# Tuning a nanobody against Prefoldin subunit 1

Target, Prefoldin subunit 1: MAAPVDLELKKAFTELQAKVIDTQQKVKLADIQIEQLNRTKKHAHLTDTEIMTLIDETNMYEGVGRMFILQSKEVIHNQLLEKQKIAEEKIKELEQKKSYLERSVKEAEDNIREMLMARRAQ

Starting nanobody and first template, numbered sequentially along the chain: EVQLVESGGGLVQAGGSLRLSCVASGIIPSDSPLAWYRQPPGNERDWVATIFGRFKFYADSVKGRFTVSRDNAKNTLYLQMNSLEPEDTATYYCWDFDRGIWGQGTLVTVSS

Computed backbone of the complex, before any changes:
């Protein structure tokens, strides 16, 4: 025997499924971005460590064929520190986004649970 | 045309376990909500559990004791019932939310 479909509950299930799929995709992308940022941060730190072990205040050179560009060791150090700071800030933002998305799914799940409890005796 | 057939009911002592099955005669989409309801003797049907994709929902009276699951390859819905109490005595029905169809039911009797 067939019974009428509860359109409100059906809409809630559809919305939850869409939100789960969207959240999974966004969390997966965020995790990839965080891993890339951690690699960038680690690489910048290691490069900075190599430069900071140089004994004197000599200017750094960049060779392109027979052409060299003179750069300050201090300028390169500050650039690498800034790169690490920017990566850290971006990682923090991505972690917060992941947390918000996961809470949003939980809220949608809880809404369905409440609807099911209210419709127990059908 | 899809029909639902429950099985696995029977007589069990309090504290015991049973596993109910609900086999569909046709294909039910993997994202279609499926549910278990029960009807105690002389009472109306009560919701027990619902499965929707990865989500499982339980009535407060069975949470922690019952587990709903499904095997989409076999078109089968399961209800694992543990720590059964005499209050769990009922005819158990499966329900296809999207099609609005019930199974015939399987009787579970829990003796004290």
């Amino acid at each position: 025997m067939a019974a009428p479909v509860d359109l409100e509950l059906k809409k809630a299930f559809t919305e939850l499924q869409a939100k789960v799929i969207d959240t999974q995709q966004k969390v997966k992308l965020a995790d990839i971005q965080i891993e890339q940022l951690n690699r960038t941060k680690k690489h910048a730190h290691l490069t900075d460590t190599e430069i900071m072990t140089l004994i004197d205040e000599t200017n750094m050179y960049e060779g392109v064929g027979r052409m060299f560009i003179l750069q300050s060791k201090e300028v390169i150090h500050n650039q690498l520190l800034e790169k690490q700071k920017i990566a850290e800030e971006k990682i923090k933002e991505l972690e917060q986004k992941k947390s918000y998305l996961e809470r949003s799914v939980k809220e949608a799940e809880d809404n369905i649970r409440e609807m099911l409890m209210a419709r127990r005796a059908q | 045309e899809v029909q639902l057939v429950e099985s696995g009911g029977g007589l069990v002592q309090a504290g015991g376990s049973l596993r109910l099955s609900c086999v569909a005669s046709g294909i039910i989409p993997s994202d279609s909500p499926l549910a278990w309801y029960r009807q105690p003797p002389g009472n109306e049907r009560d919701w027990v559990a619902t499965i929707f994709g990865r989500f499982k929902f339980y009535a407060d009276s069975v949470k922690g004791r019952f587990t709903v699951s499904r095997d989409n390859a076999k078109n089968t819905l399961y209800l694992q019932m543990n720590s059964l109490e005499p209050e769990d005595t009922a005819t158990y029905y499966c329900w296809d939310f999207d099609r609005g169809i019930w199974g015939q039911g399987t009787l579970v009797t829990v003796s004290s």

All structures and binding outcomes here are computed, and none has been tested by experiment.

## Phe57→Tyr, Phe97→Trp, Gly100→Gln

Binder Phe57 packs against target Glu109, Ile112, Arg113 and Leu116, and Phe97 against target Asp6, Leu9 and Lys10. Gly100 shares a backbone hydrogen bond with target Ala3. What happens when all three grow?

Result: Predicted affinity falls, and the template stays. No reliable pose emerges, so the cause cannot be traced to one change.

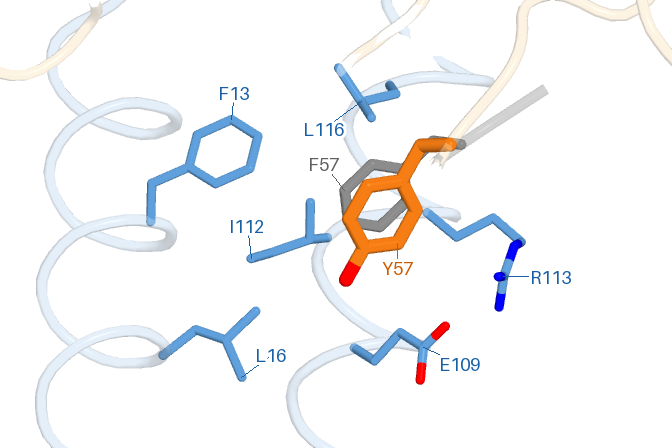
Phe57→Tyr near target Glu109, Ile112, Arg113 and Leu116, with the old side chain gray, the new one orange and target residues blue. Throughout, dashed lines are the polar contacts of just the one model drawn; a bond that most other predictions lack is treated as absent in the text.

## Gly53→Leu

Binder Gly53, in CDR2, has no steady contact with the target. What does adding a side chain do?

Result: The variant is a better predicted binder and becomes the template. Leu53 packs against target Gln17, and this extra buried surface probably outweighs the loss of Gly100's hydrogen bond.

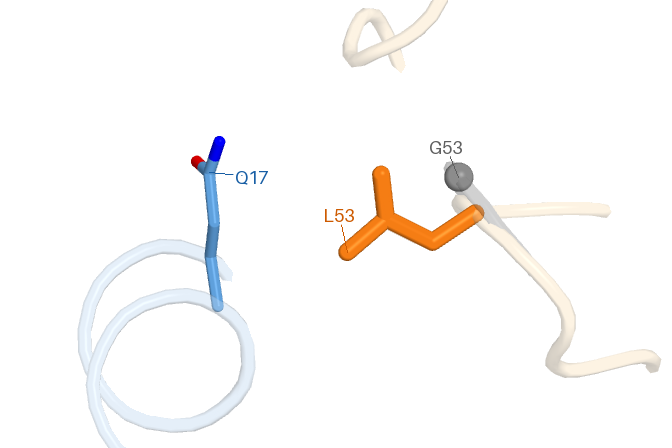
Gly53→Leu beside target Gln17.

## Leu53→His, Arg54→Trp, Phe57→Leu

Binder Leu53 rests on target Gln17, and Arg54 grazes target Val20, Gln24 and Val105. Phe57 lies on the target's helix from Glu109 to Leu116. How does redistributing the rings in CDR2 fare?

Result: The modelled interaction gets much weaker. His53 hydrogen-bonds to target Gln17 and Trp54 packs on Val20, but Leu57 loses target Arg113 and Leu116. That shrunken footprint is a plausible cause, though not isolated here.

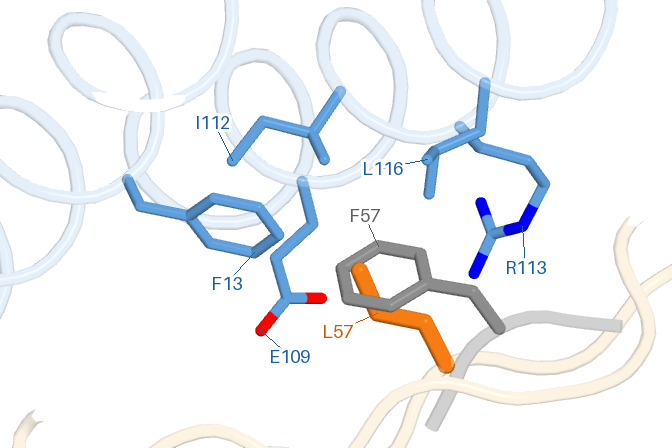
Phe57→Leu with target Phe13, Glu109, Ile112, Arg113 and Leu116.

## Phe55→Val, Tyr58→Leu, Phe97→Ile, Gly100→Ala

Binder Phe55 covers target Leu16, Val20, Val105 and Glu109, while Phe97 meets target Asp6, Leu9, Lys10 and Phe13. Tyr58 and Gly100 only brush target Met117 and Ala2, respectively. What follows if all four become aliphatic?

Result: The predicted effect is negative. The pose shifts, and Ala100 packs and hydrogen-bonds with target Ala3. However, Val55 and Leu58 hardly reach the target, and Ile97 keeps only target Leu9 and Phe13, suggesting a net loss of packing.

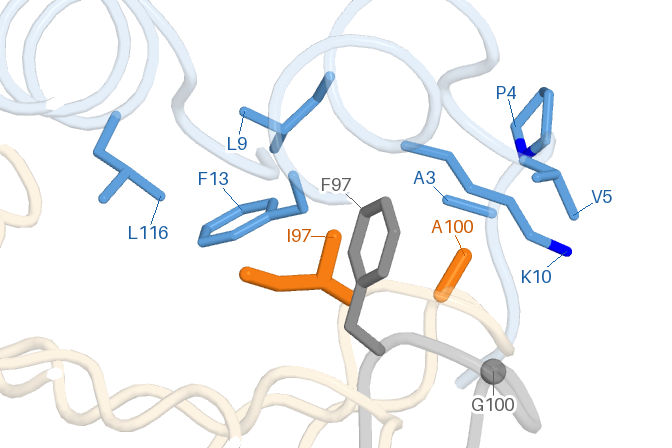
Phe97→Ile and Gly100→Ala with target Ala3, Pro4, Val5, Leu9, Lys10 and Phe13.

## Phe55→Leu

Binder Phe55 spans two target helices, touching Leu16 and Val20 on one and Val105 and Glu109 on the other. How does leucine compare?

Result: It gives a poorer predicted binder. Leu55 touches target Leu16 and Gln17 but no longer reaches the second helix, a bridge that seems useful in this template.

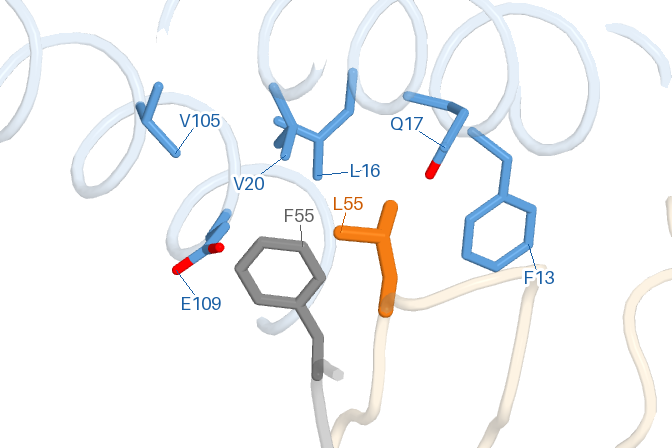
Phe55→Leu among target Phe13, Leu16, Gln17, Val20, Val105 and Glu109.

## Leu53→Ser, Arg54→Tyr, Phe55→Tyr, Phe97→Trp

Binder positions 53 to 55 line the target around Leu16, Gln17 and Val20, and Phe97 sits by target Leu9 and Phe13. What do three new hydroxyls and a larger ring bring?

Result: Predicted affinity falls steeply. The model finds no dependable pose, leaving no contacts to explain the drop.

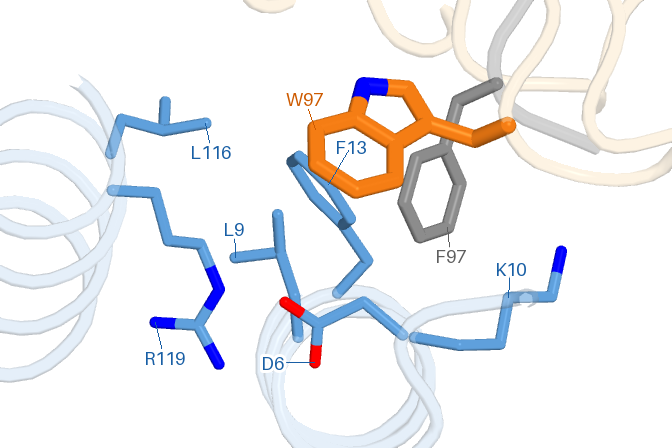
Phe97→Trp near target Asp6, Leu9, Lys10, Phe13, Leu116 and Arg119.

## Pro33→Leu

Binder Pro33, in CDR1, touches only target Phe13. What does a longer, more flexible side chain do here?

Result: The modelled interaction gets weaker. Leu33 adds target Leu9 and Lys10, but binder Phe52 loses target Leu16 and Gln17, and Phe55 loses Val105. With these neighbors, the local gain may come at CDR2's expense.

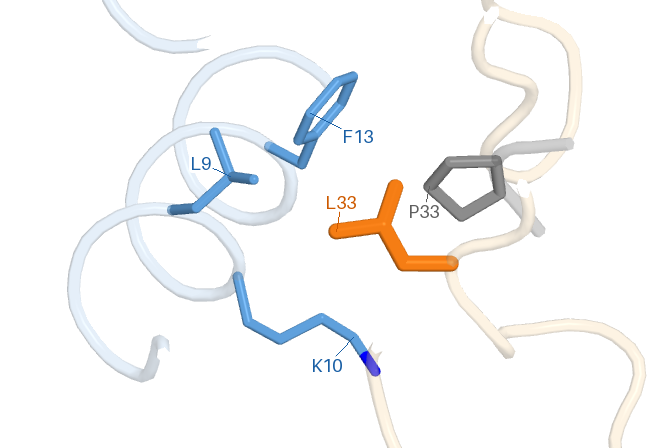
Pro33→Leu against target Leu9, Lys10 and Phe13.

## Thr50→Ser, Phe52→Gln, Phe55→Thr, Phe97→Tyr

Binder Thr50 touches target Leu116, and Phe52 packs on target Phe13, Leu16 and Gln17. Phe55 and Phe97 flank them, by target Val20 and Leu9 respectively. How does a more polar face perform?

Result: This is a far poorer predicted binder, with no convincing pose. Removing so much hydrophobic surface from CDR2 is a likely reason.

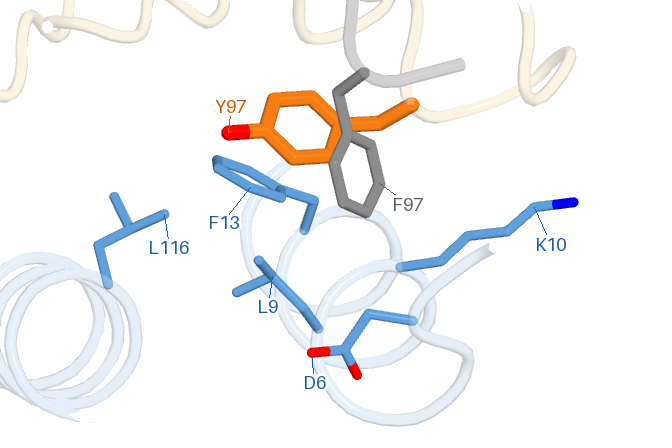
Phe97→Tyr near target Asp6, Leu9, Lys10, Phe13 and Leu116.

## Phe52→Asp

Binder Phe52 lies on target Phe13, Leu16 and Gln17. What does a negative charge do in its place?

Result: The predicted effect is negative. The nanobody adopts a different pose, where Asp52 forms a salt bridge with target Lys19. The original, largely nonpolar patch probably offers a carboxylate too little in return for shedding water.

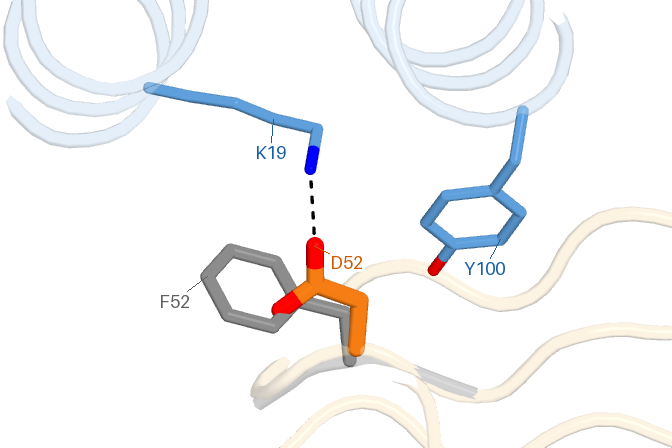
Phe52→Asp with target Lys19 and Tyr100, the old binder laid onto the new pose.

## Phe52→Trp

Binder Phe52 still meets target Phe13, Leu16 and Gln17 in the template. Is a larger aromatic a better or worse fit?

Result: Predicted affinity drops sharply. Trp52 keeps target Phe13 and Gln17 but loses Leu16. Binder Phe55 also lets go of target Val105 and Glu109, and Phe57 of Arg113, so the bulky indole may be unseating its neighbors.

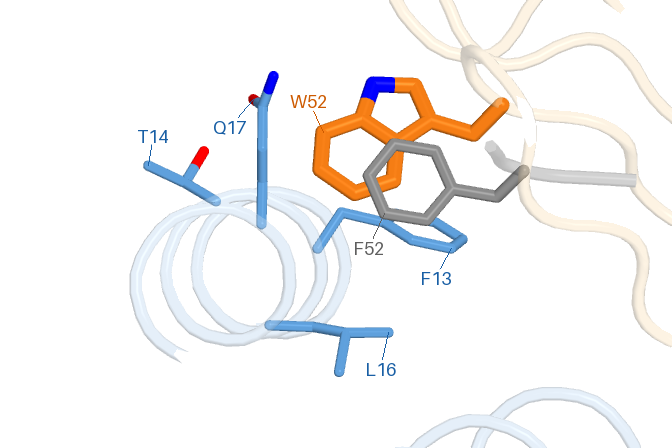
Phe52→Trp beside target Phe13, Thr14, Leu16 and Gln17.

## Phe57→Ile

Binder Phe57 contacts target Glu109, Ile112, Arg113 and Leu116. How does a branched hydrophobic residue compare with the ring?

Result: The modelled interaction becomes much weaker. Ile57 retains target Glu109 and Arg113 but loses nonpolar Ile112 and Leu116. Hydrophobicity alone seems insufficient without the ring's reach and flat shape.

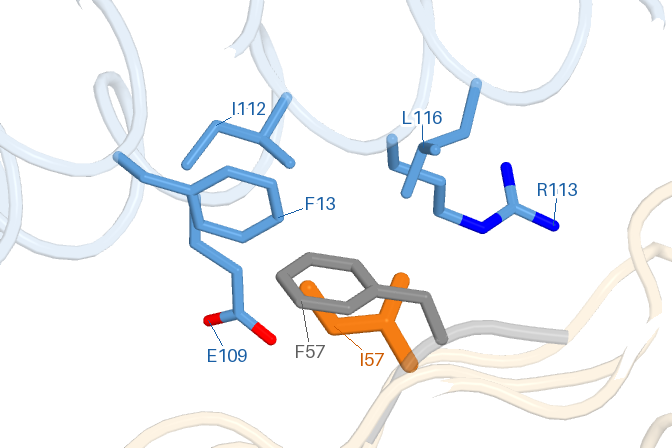
Phe57→Ile with target Phe13, Glu109, Ile112, Arg113 and Leu116.

## Phe97→Gln

Binder Phe97, in CDR3, meets both charged target residues, Asp6 and Lys10, and nonpolar ones, Leu9 and Phe13. How does an amide suit this mixture?

Result: The variant is a poorer predicted binder. Gln97 keeps only target Leu9 and Phe13, where an amide probably packs less well than a ring.

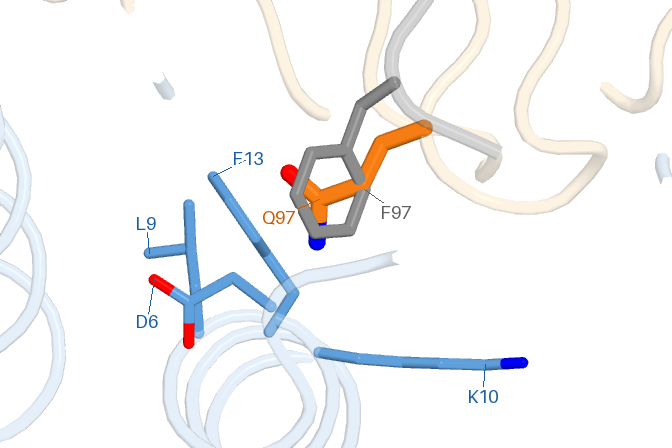
Phe97→Gln with target Asp6, Leu9, Lys10 and Phe13.

## Phe52→Tyr, Arg54→Ile, Phe55→Leu, Phe97→Tyr

Binder Phe52 and Phe55 share target Leu16, with Phe52 also on Phe13 and Gln17. Arg54 skims target Val20, and Phe97 covers target Asp6, Leu9, Lys10 and Phe13. How do two tyrosines and two aliphatic residues work together?

Result: Predicted affinity rises, and all four changes enter the template. Tyr52 hydrogen-bonds to target Thr14. Ile54 packs on target Gln17 and Val20, and its backbone hydrogen-bonds to Gln17. Leu55 covers target Leu16, Gln17 and Val20, while Tyr97 meets target Leu9 and Leu116. Leu55 was unfavorable alone, so the gain probably comes from its companions or from the combination.

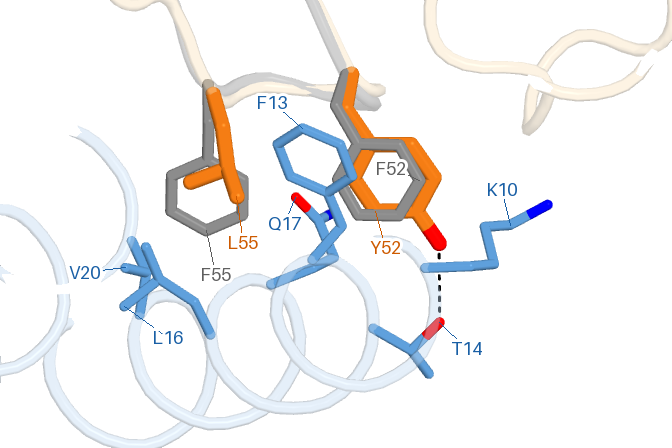
Phe55→Leu and Phe52→Tyr with target Lys10, Phe13, Thr14, Leu16, Gln17 and Val20, the old binder laid onto the new pose.

## Ser32→Thr, Pro33→Leu, Gly100→Leu

Binder Ser32 has no steady partner, Pro33 now touches target Lys10 and Phe13, and Gly100 grazes target Ala3. What does more bulk in CDR1 and CDR3 do?

Result: The predicted effect is positive, making this the new template. Leu100 packs on target Pro4 and Val5, Leu33 adds target Leu9, and Thr32 just brushes target Lys10. Binder Ile54 also gains target Ile21. Leu33 hurt on its own earlier, so the revised CDR2 may accommodate it better, or the other changes may offset its cost.

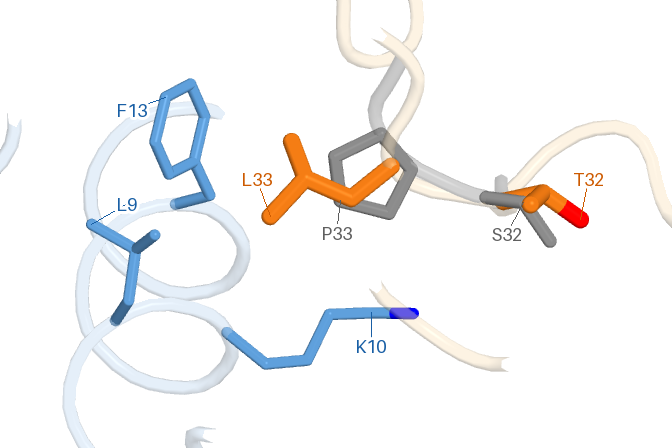
Pro33→Leu and Ser32→Thr near target Leu9, Lys10 and Phe13.

## Thr50→Leu, Tyr52→Ala, Ile54→Ser

Binder Thr50 touches target Phe13 and Leu116. Tyr52 lies along target Lys10, Phe13, Thr14 and Gln17, and Ile54 along Gln17, Val20 and Ile21. What if one grows while two shrink?

Result: The modelled interaction weakens greatly, and no trustworthy pose remains. The lost ring and hydrophobic packing are likely contributors, though crowding by Leu50 cannot be excluded.

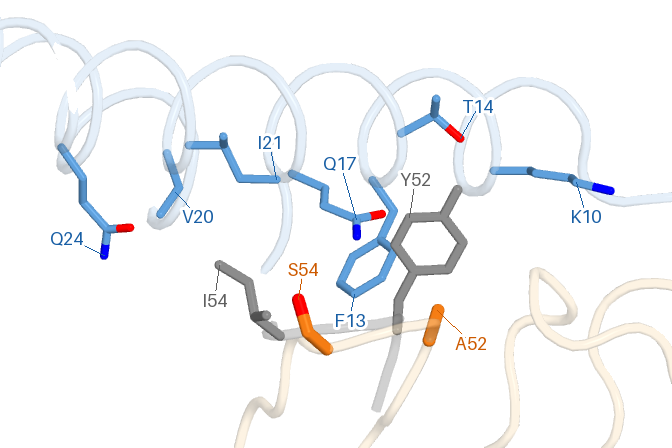
Tyr52→Ala and Ile54→Ser with target Lys10, Phe13, Thr14, Gln17, Val20, Ile21 and Gln24.

## Tyr52→His, Leu53→Ala, Leu55→Ser

Binder Tyr52 hydrogen-bonds to target Thr14, Leu53 rests on target Gln17, and Leu55 covers target Phe13, Leu16, Gln17 and Val20. How do smaller replacements fare?

Result: Predicted affinity falls. Ala53 still touches target Gln17, but His52 loses Thr14 and Ser55 only grazes Leu16. Binder Ile54 also loses target Gln17 and Ile21, suggesting that the loop's residues support one another.

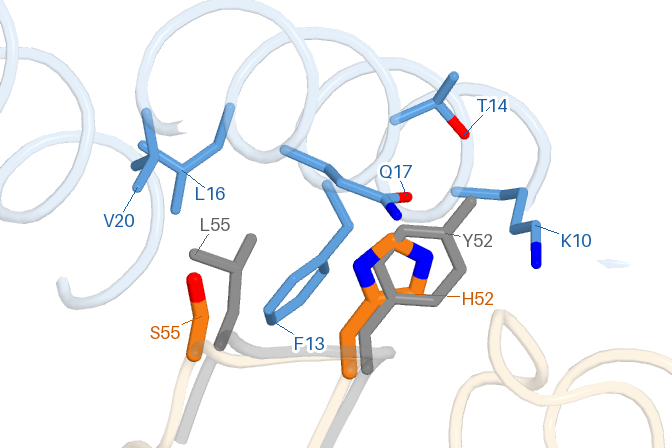
Tyr52→His and Leu55→Ser with target Lys10, Phe13, Thr14, Leu16, Gln17 and Val20.

## Leu33→Ile, Tyr52→Phe, Phe57→Val

Binder Leu33 packs on target Leu9, Lys10 and Phe13, and Tyr52 bonds to target Thr14. Phe57 now spans target Phe13, Leu16, Glu109, Ile112 and Leu116. What comes of three nonpolar replacements?

Result: The variant is a poorer predicted binder, so the template stands. Ile33 and Phe52 keep their packing partners, but the hydrogen bond disappears and Val57 touches only target Arg113 and Leu116. Either loss could contribute.

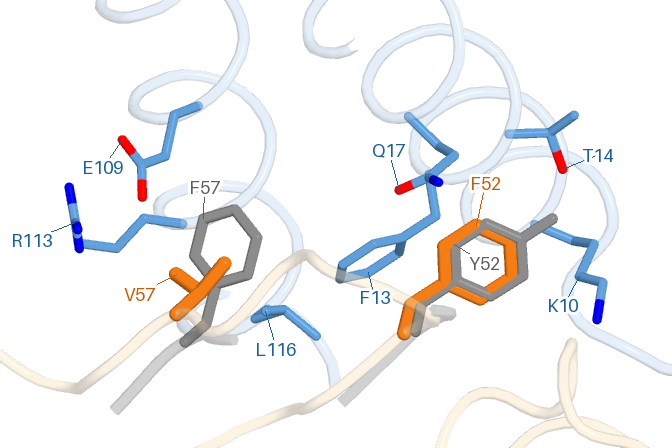
Phe57→Val and Tyr52→Phe with target Lys10, Phe13, Thr14, Gln17, Glu109, Arg113 and Leu116.

## What the predictions favor for this target

The best design carries Ser32→Thr, Pro33→Leu, Phe52→Tyr, Gly53→Leu, Arg54→Ile, Phe55→Leu, Phe97→Tyr and Gly100→Leu. It is a far better predicted binder than the start, with a moderately confident modelled interface.

Final sequence: EVQLVESGGGLVQAGGSLRLSCVASGIIPSDTLLAWYRQPPGNERDWVATIYLILKFYADSVKGRFTVSRDNAKNTLYLQMNSLEPEDTATYYCWDYDRLIWGQGTLVTVSS

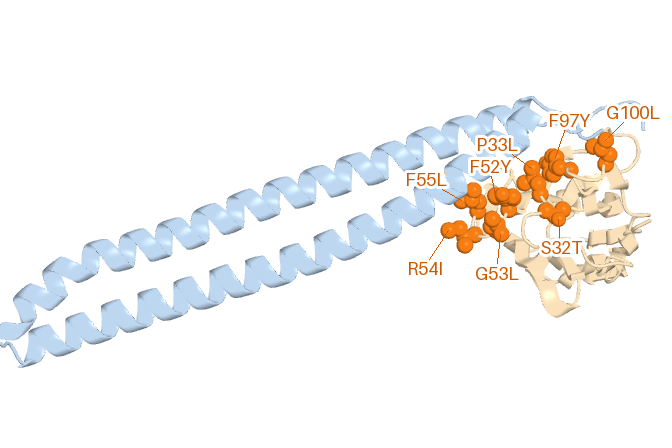
The final complex, with the target pale blue, the binder pale orange and side chains that differ from the start as orange spheres.

The predictions favor broad, mostly hydrophobic coverage of two target helices, around Phe13, Leu16, Gln17 and Val20 on one and Ile112 and Leu116 on the other. Binder CDR2 carries most of it. Position 57 favors phenylalanine, whose ring can span both helices. Position 52 suits a six-membered aromatic ring, with tyrosine adding a hydrogen bond to target Thr14. Leucine at 53 is the only change shown to help by itself.

Binder Ile54, Leu55, Leu33, Tyr97 and Leu100 extend the packing from target Ile21 to Pro4, but they are supported only as parts of combinations. Alongside them, unchanged binder Asp98 and Asp60 form modelled salt bridges with target Lys10 and Arg113, respectively.

The predictions argue against aspartate or tryptophan at binder position 52, aliphatic replacements at 57, glutamine at 97, and swapping several CDR2 residues for small or polar ones. They also discourage adding Leu33 or Leu55 alone, since each lowers predicted affinity when introduced without the accompanying changes.